The target is an AP2 domain-containing protein from the Bacteroidota/Chlorobiota group.

Target sequence: MSDKPKNVFRIDIEPTEDNPDRHPTHGWQVRIKRQKEQYTKYFSDKRHGGREEALEKAVEYRDELLDELPEPMDPVRRSAEARSTTGVIGLNFCWKDDGSGTPKPYVQLSWLEDDDTRRSAAYSVRKWNLRRAVWKACARLHEARAEHDGEAEEVNDMFQTAFPNIKEQYEAGPDGEGLPEEDEEVMEAAA

Starting minibinder sequence: MIEITVEELRKLLKKYGMKNTDDDMLDMYLQFLYQIGALDYTMSEDSLENGTYWVNPDYFDPR

Predicted complex (target, then binder):
Amino acid sequence: MSDKPKNVFRIDIEPTEDNPDRHPTHGWQVRIKRQKEQYTKYFSDKRHGGREEALEKAVEYRDELLDELPEPMDPVRRSAEARSTTGVIGLNFCWKDDGSGTPKPYVQLSWLEDDDTRRSAAYSVRKWNLRRAVWKACARLHEARAEHDGEAEEVNDMFQTAFPNIKEQYEAGPDGEGLPEEDEEVMEAAA
Amino acid sequence: MIEITVEELRKLLKKYGMKNTDDDMLDMYLQFLYQIGALDYTMSEDSLENGTYWVNPDYFDPR
């Protein structure tokens, strides 16, 4: 039952308690990569008559695109994306030992600047918080790939793929992690 | 947060790869960005042109 059609992704975004006058977002997003282009379209439940009706429209659109588009991009690249720990190639989360005795959380990215020149960067989670660090890494990766390849996956799509995986890794943290006392209280309340 | 116009919002979204300007897609982009703290906005569901938009410079490179 959790199976979804290929290239069709469920989007569920609830308003926060701080902003209750926002409506929730529920719908289906089609995402197809062919060659170096990304094709995307969103089908809201509200505008298409409900969850199942929106899914039907999304699947129809996906099928139309698959009939019109050229053969899939390099299967090796798609396989590498499926095997990555974040779901986004070049984007990783890690705990760095800086010699202080308390490992520090970073979101790391790497990309090719030239054919043989690999670059990397990292964003400190303690400096930016997790959400911002992941966003900044995705944005930097997008910029680098758009510059090198002429196009890149949307920052929004990268973030939606990577953030849940990175959050899980962050929350699993190494034994004896040095979280601030406020974060310890939040984690205890969530348990 | 920095107030921006709707035209500045559209350009910013395109800069970050959110190039599809379909109304359904824009609505999803705004709700997502709001949820993660990247922007704030007020608008009716009927029109982006009537909205007011603020962006968090920690997420978006100010131009």

All structures here are predicted, and every outcome is computed from them rather than measured.

## Position 17

What happens when a binder loop gains a ring through G17Y? The modelled interface deteriorates, and the parent sequence stays. G17 only brushes the target's H142 and E154, and the candidate cannot be placed reliably. The loop may need glycine's flexibility or small size.

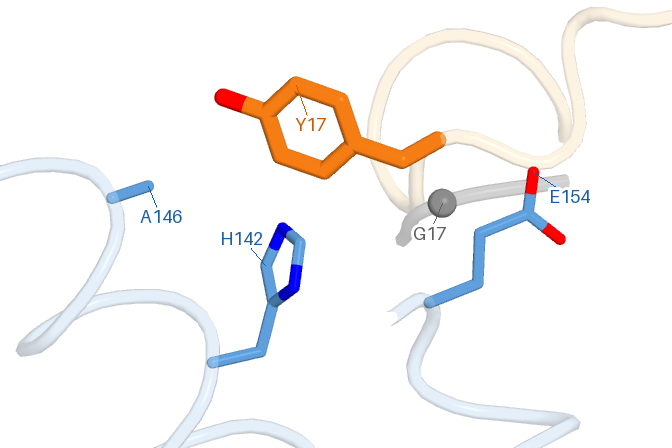
G17Y is shown with the old side chain in gray, the new one in orange, and target residues H142, A146 and E154 in blue. Each close-up shows one of several predicted models, with close polar atoms joined by dashes; only those that persist from model to model count as bonds in the text.

## Position 20

Can an acid stand in for an amide, as in N20D? The replacement is predicted to be deleterious and is dropped. N20, in the same loop, hydrogen-bonds to the backbone of target T40. Aspartate adds a charge and lacks the amide's hydrogen-bond donor, either of which might explain its uncertain docking.

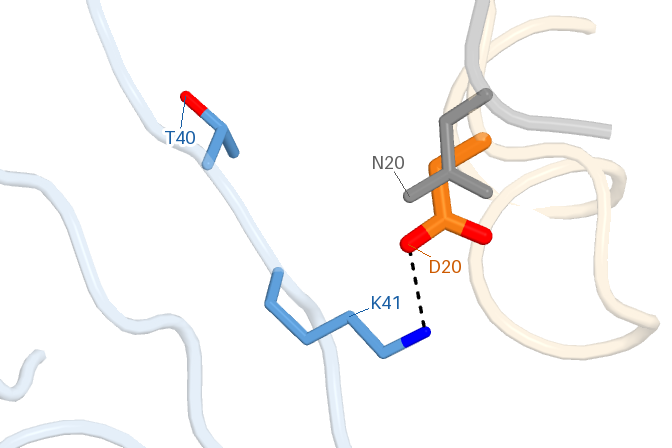
N20D is shown beside target T40 and K41.

## Positions 22 and 32

How does D22R+F32N fare? The modelled interface deteriorates, so neither replacement is kept. In the parent sequence, loop residue D22 forms a salt bridge with target K41, while F32 in helix 2 rests against target N156, F159 and Q160. Charge reversal and loss of the ring could each account for the candidate's unsettled placement.

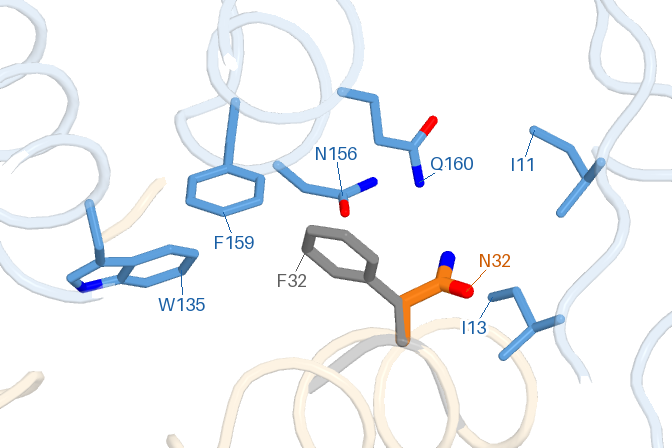
F32N is overlaid on the parent's pose, near target I11, I13, N156, F159 and Q160.

## Positions 29 and 37

What about Y29A+G37K? This pair is predicted to be deleterious and is set aside. Y29 in helix 2 hydrogen-bonds to target E154 and lies against N156, whereas loop residue G37 grazes target R131. No dependable complex emerges. Losing tyrosine's contacts may hurt, as may bringing lysine near an arginine.

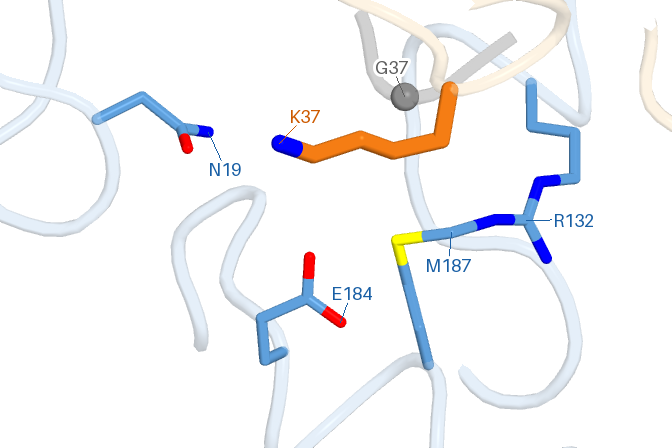
G37K is shown with target N19, R132, E184 and M187.

## Asparagine at 25

What does a shorter, polar side chain do in helix 2, with M25N? The modelled interface improves, and this candidate becomes the parent sequence. Methionine lies across target strand residues T40, K41 and Y42. Asparagine still touches Y42 and adds a hydrogen bond to its backbone, although binder D24 stops packing against target R47. The strand's available backbone groups seem to favor a polar partner.

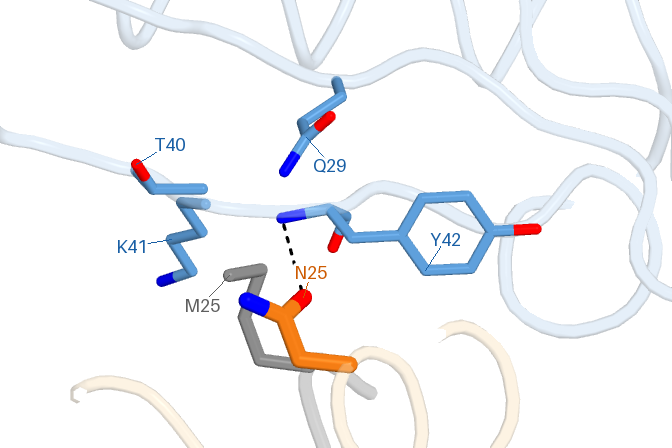
M25N is shown beside target Q29, T40, K41 and Y42.

## Valine at 25

Would a nonpolar residue of similar size, N25V, serve as well? It is predicted to be strongly deleterious, so N25 stays. Valine's side chain cannot hydrogen-bond to the backbone of target Y42, and the binder finds no convincing position. Branching next to the main chain may also suit the helix poorly.

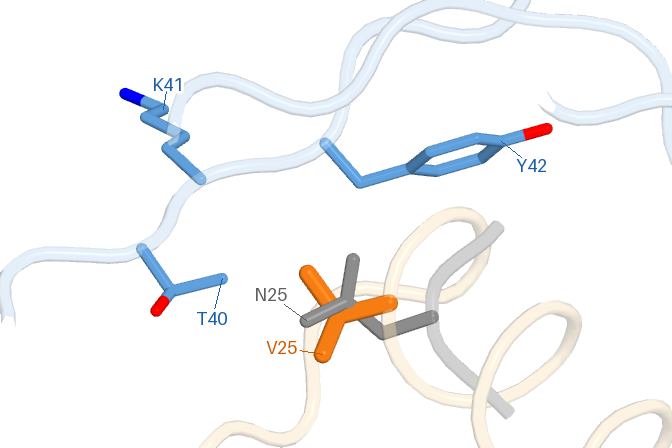
N25V is shown beside target T40, K41 and Y42.

## Isoleucine at 25

Does one more carbon, in N25I, change the answer? Again the modelled interface deteriorates sharply, and N25 remains. Isoleucine likewise forfeits the bond to target Y42 and leaves the docking uncertain. Since nonpolar methionine does hold a position here, the branched shape probably matters too.

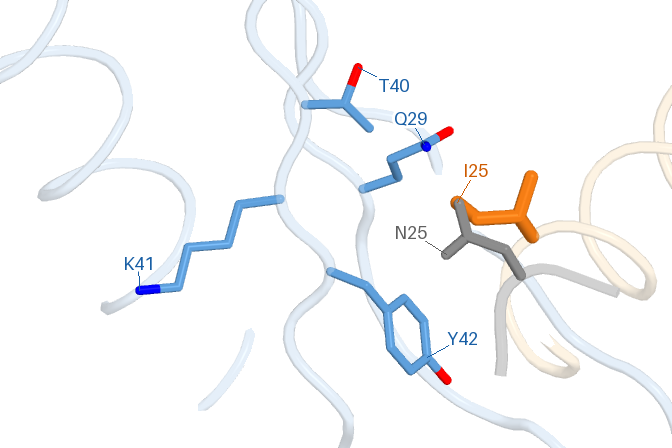
N25I is shown with target Q29, T40, K41 and Y42.

## Position 19

What follows from K19H, back in the binder's loop? The prediction is deleterious, and lysine is retained. K19 makes only glancing contact with target E151 and E154, too little to explain why the candidate lacks a reliable placement. Mostly uncharged histidine may give up a longer-range attraction to those acids.

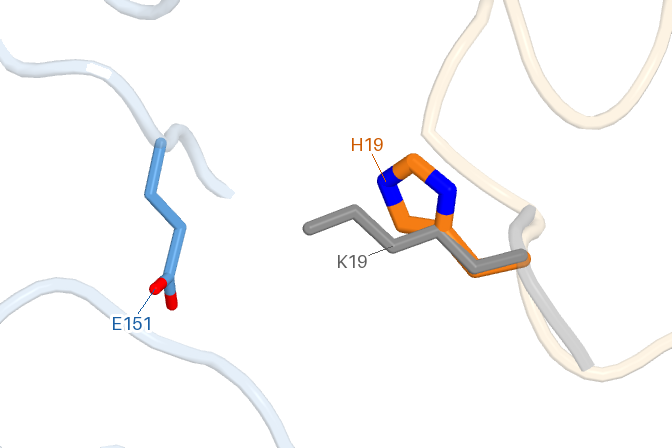
K19H is overlaid on the parent's pose, beside target E151.

## Positions 31 and 33

Can helix 2 take two larger side chains, Q31R+L33Y? The modelled interface deteriorates greatly, and both are discarded. In the parent sequence, Q31 skims target H23, P24 and T25, while L33 sits against target W135. Crowding at the tryptophan is plausible, but the complex is poorly defined and neither replacement is isolated.

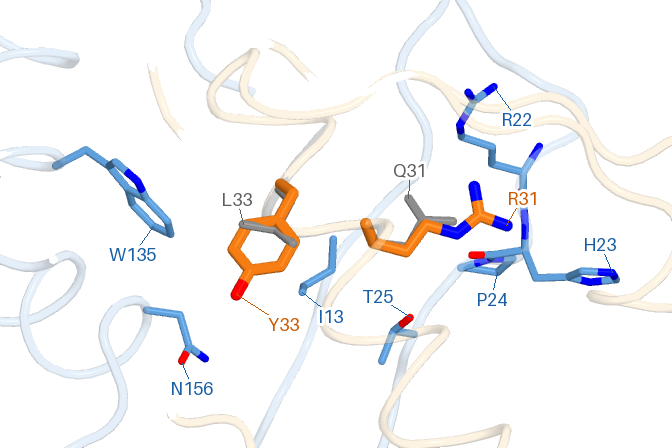
Q31R+L33Y is overlaid on the parent's pose, near target H23, P24, T25 and W135.

## Position 33

And a ring without the hydroxyl, L33F alone? This too is predicted to be deleterious, so leucine stays. Its contact with target W135 gives way to an uncertain arrangement. Both residues are hydrophobic, which suggests that size and shape count here.

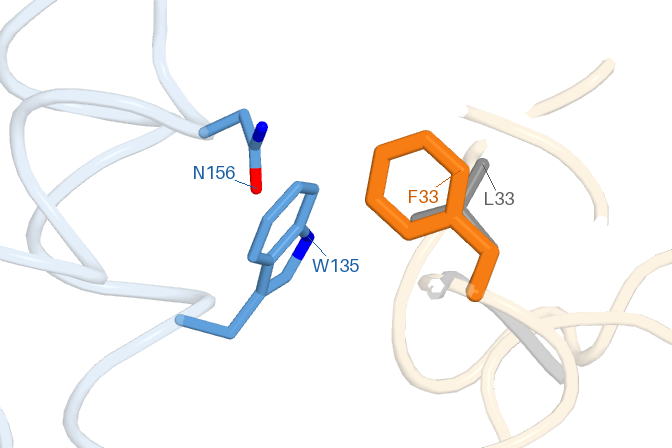
L33F is shown beside target W135 and N156.

## Position 41

How does the binder's first strand respond to Y41D? The modelled interface deteriorates steeply, and the replacement is rejected. Y41 both leans on target R22 and hydrogen-bonds to it. Aspartate could in principle pair with arginine, yet no trustworthy complex results. Tyrosine's reach and broad face apparently matter more than an opposite charge.

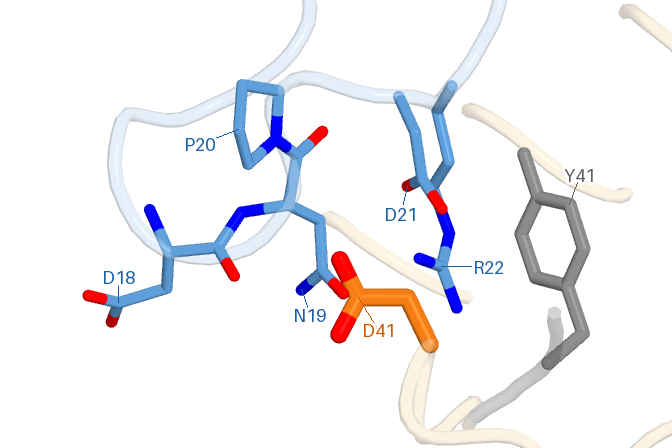
Y41D is overlaid on the parent's pose, alongside target residues D18 through R22.

## Position 35

What does Q35V do in helix 2? It is predicted to be neutral, and the parent sequence keeps glutamine. Q35 touches target I13 and hydrogen-bonds to the backbone of E14. Valine preserves the I13 contact and loses that bond, while its own backbone bonds to target R131. The exchange seems roughly even.

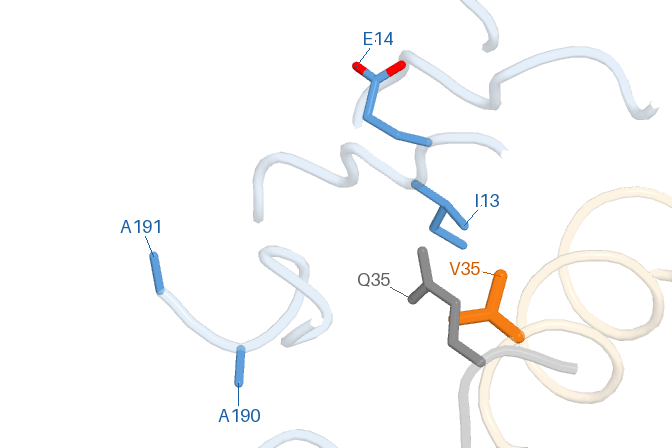
Q35V is shown with target I13, E14, A190 and A191.

## Position 59

Can the binder's last loop accommodate Y59Q? The predicted effect is strongly deleterious, and tyrosine stays. Y59 nestles against target R132 and W135, with a hydrogen bond from its backbone to W135. Glutamine has the same backbone but yields no settled placement, pointing to the ring as the likely loss.

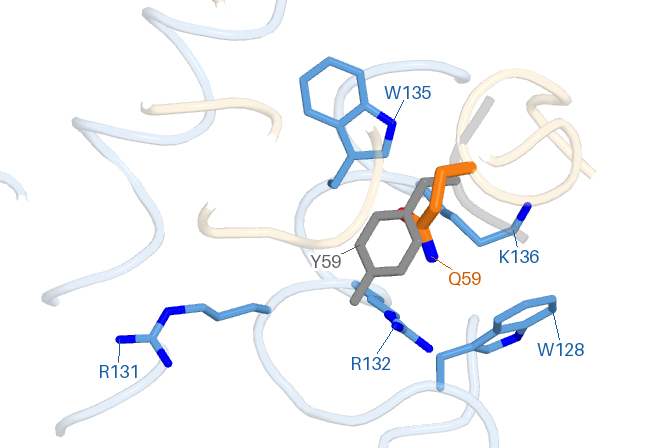
Y59Q is shown among target W128, R131, R132, W135 and K136.

## Positions 31 and 36

What comes of Q31N+I36K in helix 2? The modelled interface deteriorates severely, and neither replacement goes forward. Q31 has only light contact with the target, but I36 fits against its W135 and F159. A charge facing those rings is the likelier reason the candidate docks unreliably, though the pairing leaves this unproven.

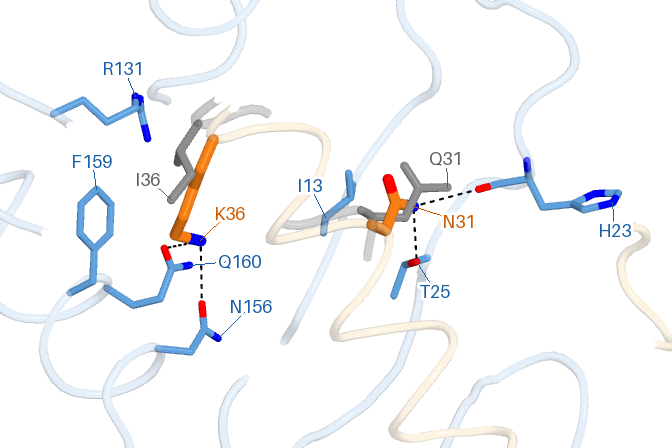
Q31N+I36K is shown near target H23, T25, R131 and F159.

## Positions 19 and 32

What if one ring is added and another removed, in K19Y+F32Q? The combination is predicted to be deleterious and is not retained. K19 lies at the fringe of target E151 and E154, while F32 contacts target I13, N156, F159 and Q160. The new contacts cannot be read with confidence. Lost charge and lost aromatic packing both fit the earlier candidates at these positions.

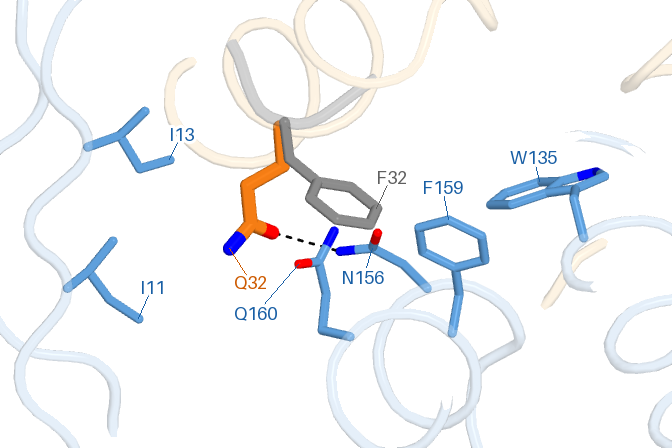
F32Q is shown among target I11, I13, W135, N156, F159 and Q160.

## Positions 27 and 43

How does D27E+M43A compare with the parent sequence? The modelled interface improves greatly, and both replacements are kept. Neither D27 in helix 2 nor loop residue M43 has a steady target contact beforehand. Afterward, E27 just reaches target T25 and R47, and A43 still has none.

Elsewhere, binder D24 gains a salt bridge with target K41, and binder E45 gains packing and a salt bridge with target K46. Binder N20 loses its bond to target T40. A small shift in seating may be responsible, but the direct contacts do not explain the gain, and neither replacement can take sole credit.

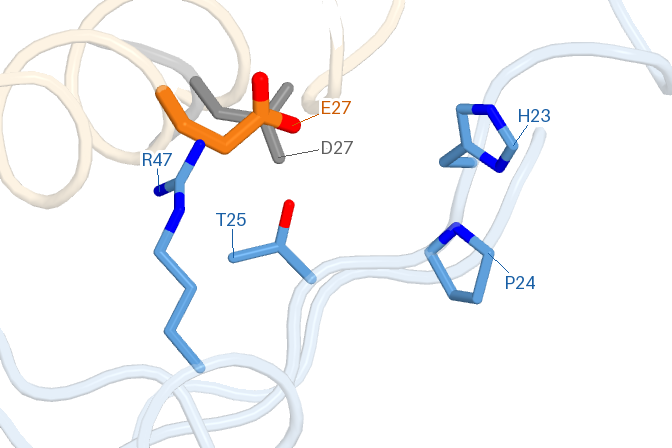
D27E is shown beside target H23, P24, T25 and R47.

## What the target wants

The best candidate overall carries M25N+D27E+M43A. Its interface is confidently modelled and ranks far above that of the starting design.

Final sequence: MIEITVEELRKLLKKYGMKNTDDDNLEMYLQFLYQIGALDYTASEDSLENGTYWVNPDYFDPR

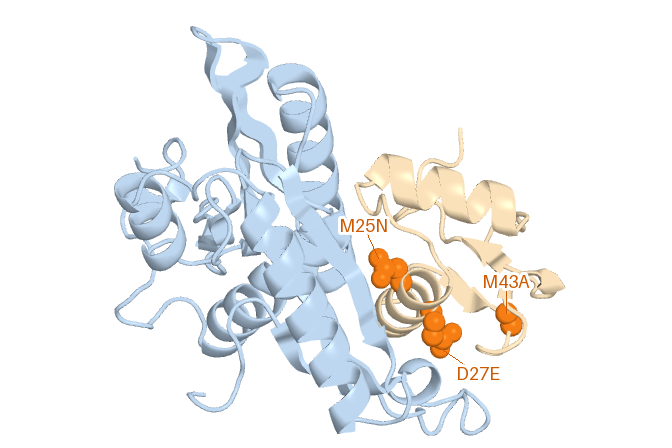
The final complex is shown with the target in pale blue, the binder in pale orange, and side chains that differ from the start as orange spheres.

The predictions favor hydrophobic side chains around target W135, supplied by binder L33, I36, Y59 and F60, with I36 also meeting target F159. Aromatic F32 lies against target I11, I13 and Q160 in the final model. Tyrosine is preferred at binder position 41, against target R22, and binder Y16 adds packing with target A139 and V155.

Along the target strand from T40 to Y42, the models favor asparagine at binder position 25, where it bonds to the backbone. Acidic binder residues meet the target's positive charges: D22 and D24 pair with K41, D24 with R47, D40 with R22, E45 and D46 with K46, and D58 with R132. The binder's loop fares best with G17, K19 and N20 intact, and its E27 and A43 are supported only as a pair.

The predictions argue against valine or isoleucine at 25, a ring at 33, and loss of the rings at 41 or 59. Polar residues at 32 and lysine at 36 also look unfavorable, though that evidence comes only from paired replacements.